# Fitting an antibody Fv to a helical face of toxin RelE3

The binding site on toxin RelE3 posed a problem of mixed chemistry. Its largely helical surface placed charged side chains, mostly glutamates, beside hydrophobic ones. Covering nonpolar atoms is generally favorable, whereas stripping water from a charge is costly, and a binder had to reconcile the two.

Target sequence: MITCSYKKTFLKDLVNLPSVYRERIEKLVFEEIPEFDNIFGTLDIKKMRGYRDYYRIRVGKYRIGCKVESENRIIFYRVKSRDDIYKVFP

Starting Fv: VH: EVQLVESGGGLVQPGGSLRLSCAASGFTLSRYDMNWVRQAPGKGLEWVSWINKAGNEIYYADSVKGRFTISRDNAKNSLSLQMNSLRDEDTAVYYCARSRRYLYGFNIDVWGQGTTVTVSS VL: DIQMTQSPSSVSASVGDRVTITCRASQGIDKFLAWYQQKPGKAPKFLIYAASLLLSGVPSRFSGSGSGTDFTLTISSLQPEDFATYYCLQVFSIPWTFGGGTKVEIK

All structures and binding outcomes described here were computed predictions, not measurements. Each candidate was made by swapping residues in the template, the best design so far, and was compared with it. Binder residues are labeled VH or VL, and unlabeled residues belong to the target. Numbering is sequential along each chain and follows no antibody convention.

## Candidate 1: VH Y32K

In the starting Fv, the CDR-H1 tyrosine at VH 32 rested against target E31. Swapping it for lysine was predicted to be advantageous, and this candidate became the template. The lysine formed a salt bridge with E31, suggesting that a positive charge suited this carboxylate better than an aromatic ring did.

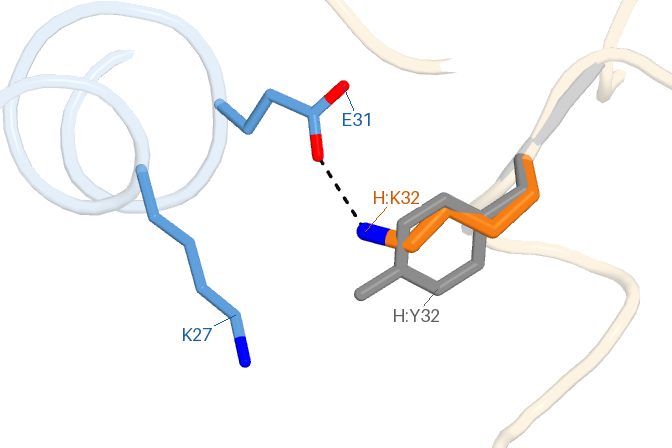
VH Y32K is shown near target K27 and E31, with the old side chain gray, the new one orange and target residues blue. Here and below, any dashes link polar atoms that lie close in one sampled model; the discussion ignores those that don't recur across predictions.

## Candidate 2: VH R101V

Valine replaced a CDR-H3 arginine that lay against target F30 and made a backbone hydrogen bond to E31. The modelled interface deteriorated, and the template stood. Valine kept both interactions and also touched E31, although neighboring VH R100 lost its packing there. Arginine's reach, or its charge near an acidic surface, may have mattered.

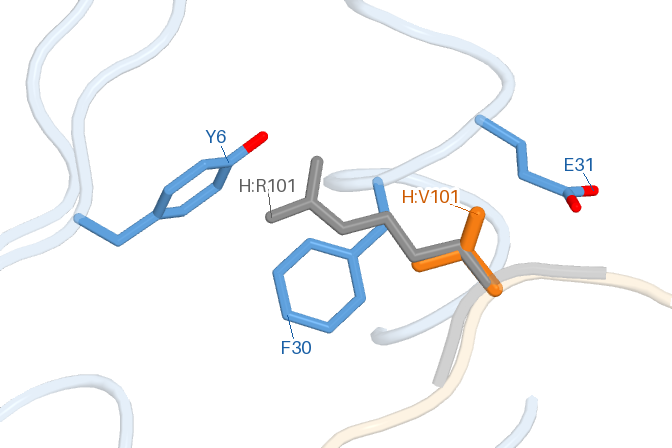
VH R101V is shown with target Y6, F30 and E31.

## Candidate 3: VH N107Q

This swap added one methylene group to a CDR-H3 residue that had no lasting contact with the target. It was predicted to boost binding and was carried forward. Glutamine made no stable contact either, but VH Y102 and VH L103 both gained packing against target E26. The benefit was probably indirect, perhaps through a change in how the loop sat.

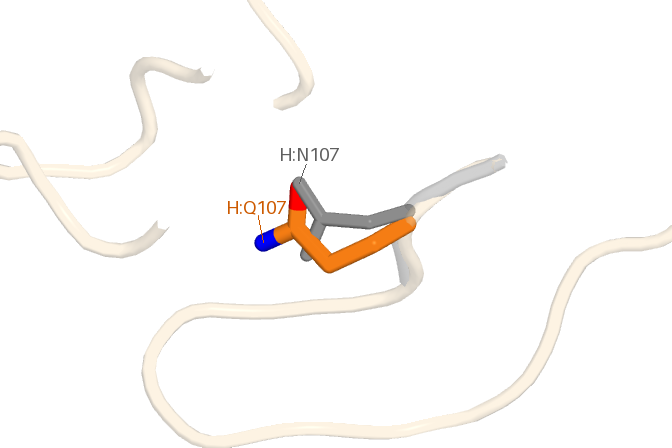
VH N107Q is shown with no target residue close enough to be drawn.

## Candidate 4: VH K32H

Histidine took the place of the lysine that paired with target E31. The swap was predicted to diminish binding, so lysine stayed. Histidine offered E31 a hydrogen bond and VH R100 gained a salt bridge to it, while VH R101 lost its backbone bond there. Being shorter and mostly neutral, histidine was probably a poorer partner for the carboxylate.

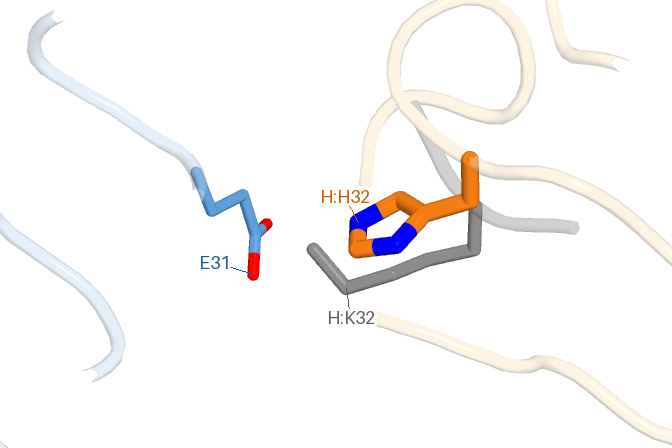
VH K32H is shown beside target E31.

## Candidate 5: VL Y49Q

The framework tyrosine at VL 49 hydrogen bonded to target R22 and E26 and also leaned against E26. Exchanging it for glutamine was predicted to be severely damaging, and the swap was dropped. The Fv could no longer be placed reliably on the target, so new contacts could not be assigned. Glutamine can form hydrogen bonds, but presumably could not reproduce the geometry of a hydroxyl held on a rigid ring.

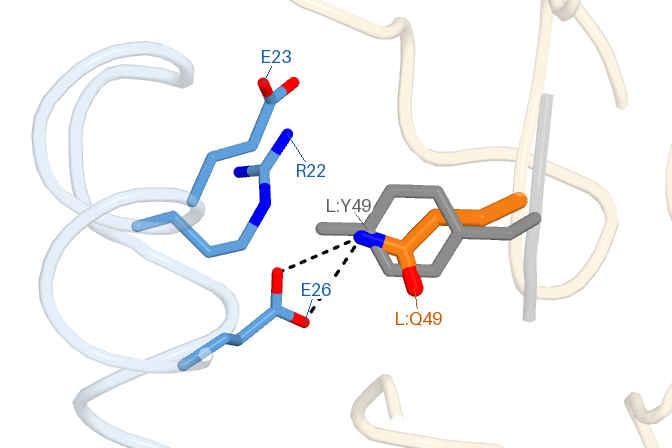
VL Y49Q is shown with target R22, E23 and E26.

## Candidate 6: VH K32N

Here the lysine bridging to target E31 became asparagine. This was predicted to weaken binding, and the template was unchanged. Asparagine only grazed E31. As in candidate 4, VH R100 gained a salt bridge to that glutamate while VH R101 lost its backbone bond. A short, neutral amide apparently lacked the reach and charge to stand in for lysine.

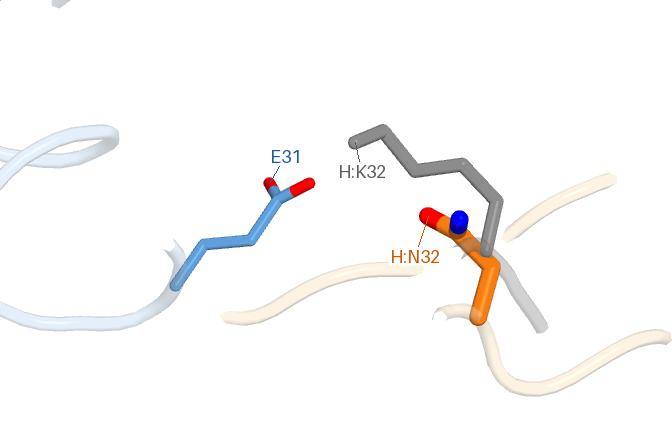
VH K32N is shown next to target E31.

## Candidate 7: VH L103H

Histidine was substituted for the CDR-H3 leucine that nestled against target L11, L14, V15 and E26 and made a backbone hydrogen bond to E26. The modelled interface deteriorated sharply, and leucine was retained. No dependable binding arrangement emerged. The likely difficulty was that a polar imidazole is costly to bury among aliphatic side chains, which offer it no hydrogen bond partners.

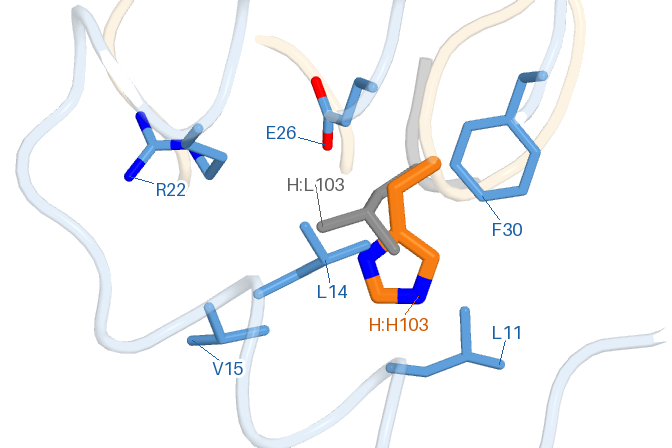
VH L103H is shown among target L11, L14, V15, R22, E26 and F30.

## Candidate 8: VH L103F + VL L54V

Two leucines changed together. VH L103, which contacted target L11, L14, V15 and E26, became phenylalanine, and VL L54, whose backbone bonded to R22 from CDR-L2, became valine. The pair was predicted to be very harmful, and neither swap was kept.

Both positions preserved their backbone hydrogen bonds, but phenylalanine packed only against L11 and V15, and VH Y102 lost its contact with E26. The larger, flat ring may have fitted the hydrophobic patch poorly, although its effect could not be separated from that of the valine.

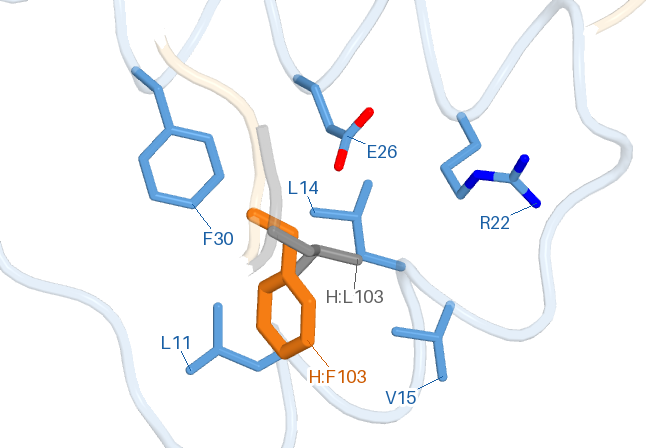
VH L103F is shown with target L11, L14, V15, R22, E26 and F30.

## Candidate 9: VH R31H + VH R101F

Histidine replaced VH R31, which only brushed target E31 and E35, and phenylalanine replaced VH R101, which touched F30 and made a backbone bond to E31. Together they were predicted to diminish binding greatly, so both arginines remained. Histidine found no steady partner, while phenylalanine kept the F30 contact but lost the backbone bond. Removing two positive charges near glutamates plausibly contributed, but neither swap could be blamed alone.

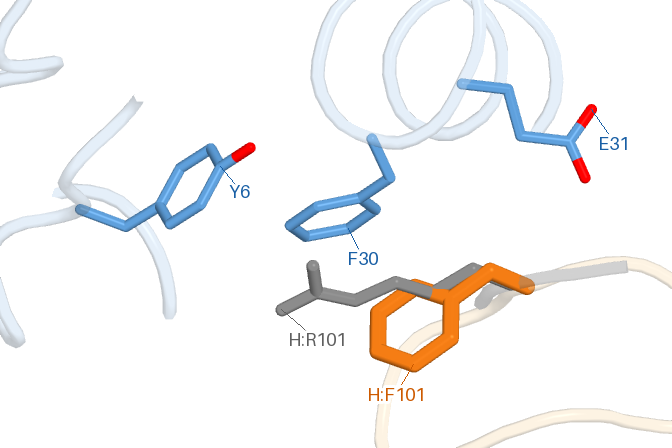
VH R101F is shown near target Y6, F30 and E31.

## Candidate 10: VL Y49W

Tryptophan was tried in place of the tyrosine that hydrogen bonded to target R22 and E26. The swap was predicted to weaken binding drastically and was discarded. As with glutamine, the position of the Fv was too uncertain for contacts to be read. Aromatic character alone seemed insufficient, perhaps because the indole is bulkier and lacks tyrosine's hydroxyl.

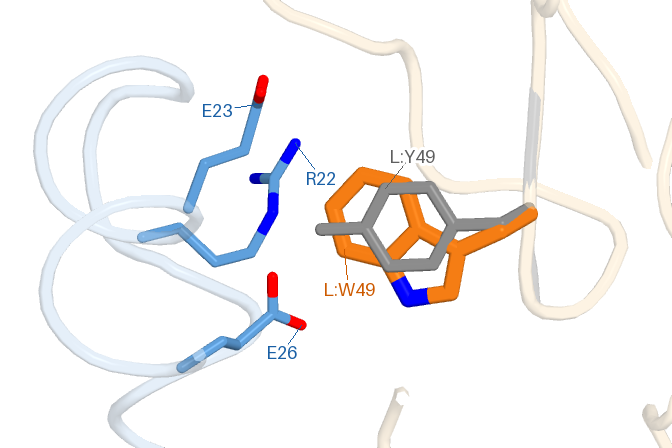
VL Y49W, laid onto the template's pose, is shown with target R22, E23 and E26.

## Candidate 11: VL L55A

The CDR-L2 leucine at VL 55, in only glancing contact with target S19 and E23, was trimmed to alanine. This was predicted to be highly damaging, and the template stood. Alanine made similarly faint contacts, but VL S56 lost a hydrogen bond to E23, VH L103 lost its packing against L11, and VH K32 came near the like charge of K27. These scattered changes suggested that bulk at VL 55 helped to seat the whole Fv.

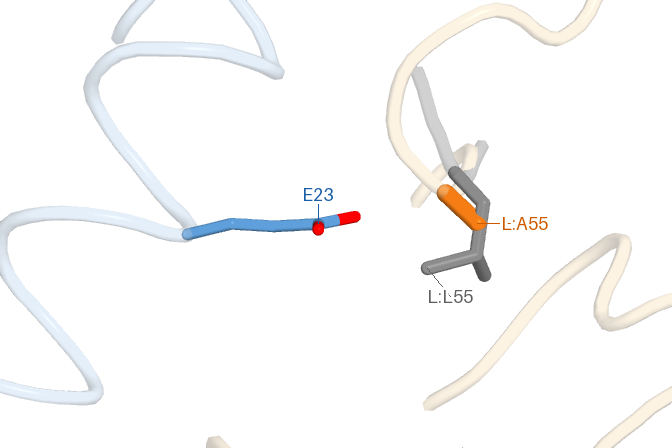
VL L55A is shown beside target E23.

## Candidate 12: VH K32H + VH K53H

Histidines replaced two lysines: VH K32, which formed a salt bridge with target E31, and VH K53 in CDR-H2, which formed one with E35. The combination was predicted to be harmful and was not adopted. VH H32 hydrogen bonded to E31, VH H53 made no persistent contact, and VH R101 again lost its backbone bond. Lost charge pairing was the likely cause, but because VH K32H was unfavorable alone, the cost of VH K53H remained unclear.

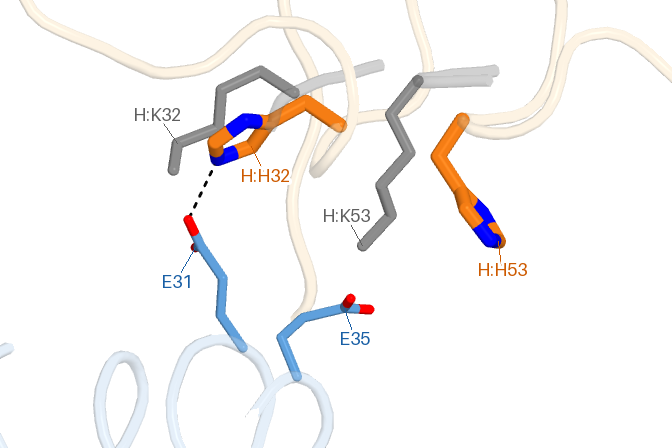
VH K32H + VH K53H is shown with target E31 and E35.

## Candidate 13: VH D33N + VH R100L

Asparagine replaced VH D33, a CDR-H1 residue without a steady target contact, and leucine replaced VH R100, which lay against target E31. The modelled interface improved, and both swaps entered the template. Asparagine likewise made no lasting contact and leucine still lay against E31, so the contacts did not explain the gain. Removing an acid and a base together preserved net charge and may have eased desolvation, but neither swap was tested alone.

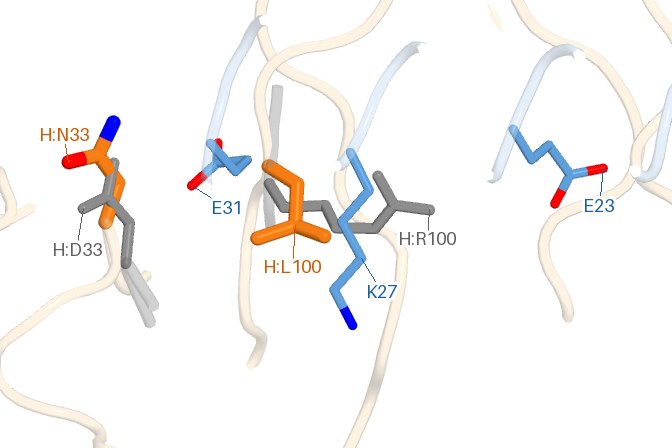
VH D33N + VH R100L is shown with target E23, K27 and E31.

## Candidate 14: VL L55H

In the updated template, VL L55 rested against target E23. A swap to histidine was predicted to be tolerated, with no clear gain or loss, so leucine stayed. Histidine kept the packing and added a hydrogen bond to E23, and VH Y102 and VL Y49 also came against that glutamate. Compared with alanine, it probably supplied enough bulk, while the cost of burying polar groups may have offset the new bond.

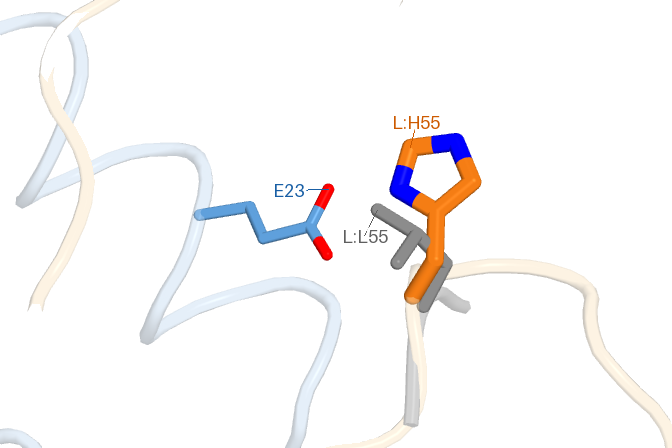
VL L55H is shown next to target E23.

## Candidate 15: VH R101I

Isoleucine replaced the arginine that contacted target F30 and bonded through the backbone to E31. The swap was predicted to diminish binding substantially and was set aside. Both interactions persisted, leaving the loss unexplained by contacts. As with valine, a branched hydrophobic residue may have been no substitute for a long, flexible, positive one.

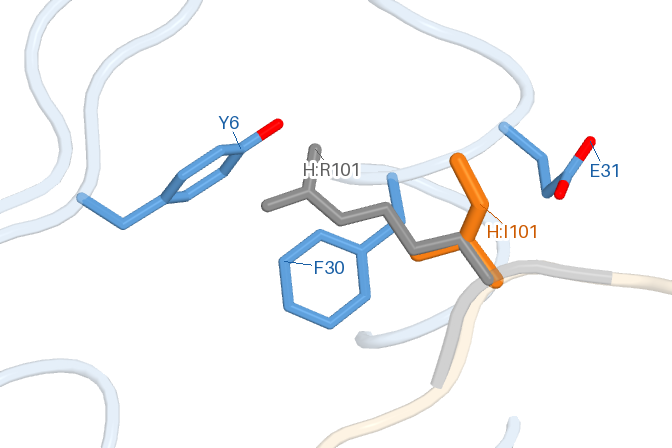
VH R101I is shown with target Y6, F30 and E31.

## The final design

Candidate 13 was the best design overall, carrying VH Y32K + VH D33N + VH R100L + VH N107Q. Its modelled interface was greatly improved over that of the starting Fv, although confidence in that interface was only moderate.

Final Fv: VH: EVQLVESGGGLVQPGGSLRLSCAASGFTLSRKNMNWVRQAPGKGLEWVSWINKAGNEIYYADSVKGRFTISRDNAKNSLSLQMNSLRDEDTAVYYCARSLRYLYGFQIDVWGQGTTVTVSS VL: DIQMTQSPSSVSASVGDRVTITCRASQGIDKFLAWYQQKPGKAPKFLIYAASLLLSGVPSRFSGSGSGTDFTLTISSLQPEDFATYYCLQVFSIPWTFGGGTKVEIK

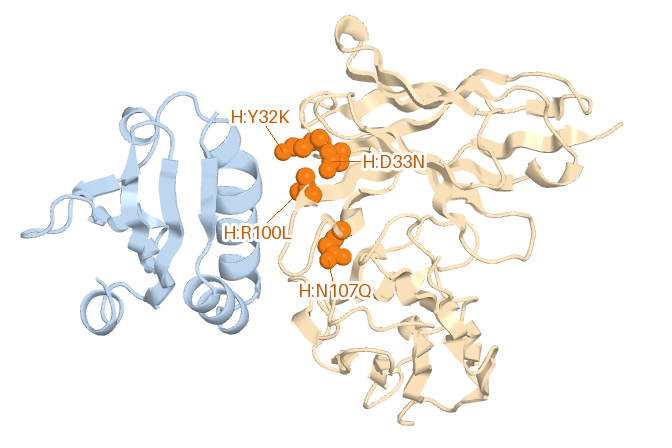
The whole final complex is shown with the target pale blue, the binder pale orange and the side chains that differ from the start as orange spheres.

## What RelE3 asked of a binder

The predictions favored long, positive side chains facing target E31 and E35. Lysine at VH 32 paired with E31 and outperformed tyrosine, histidine and asparagine, while VH R31 and VH K53 paired with E35 in the final model. Beside F30, arginine was preferred at VH 101, where every candidate with a hydrophobic replacement fared worse. Charge was not needed everywhere, since leucine at VH 100 was favored in combination with asparagine at VH 33.

The models also favored leucine at VH 103 against the patch of L11, L14 and V15, and tyrosine at VL 49 bonding to R22 and E26. CDR-L2 completed the interface along S19, V20, R22 and E23. Residues with little direct contact mattered too: glutamine was preferred at VH 107, and VL 55 called for the bulk of leucine or histidine.

The changes to avoid, by these predictions, were removing the charge at VH 32 or VH 101, putting a polar ring (and possibly any ring) at VH 103, replacing the tyrosine at VL 49, and shrinking VL 55.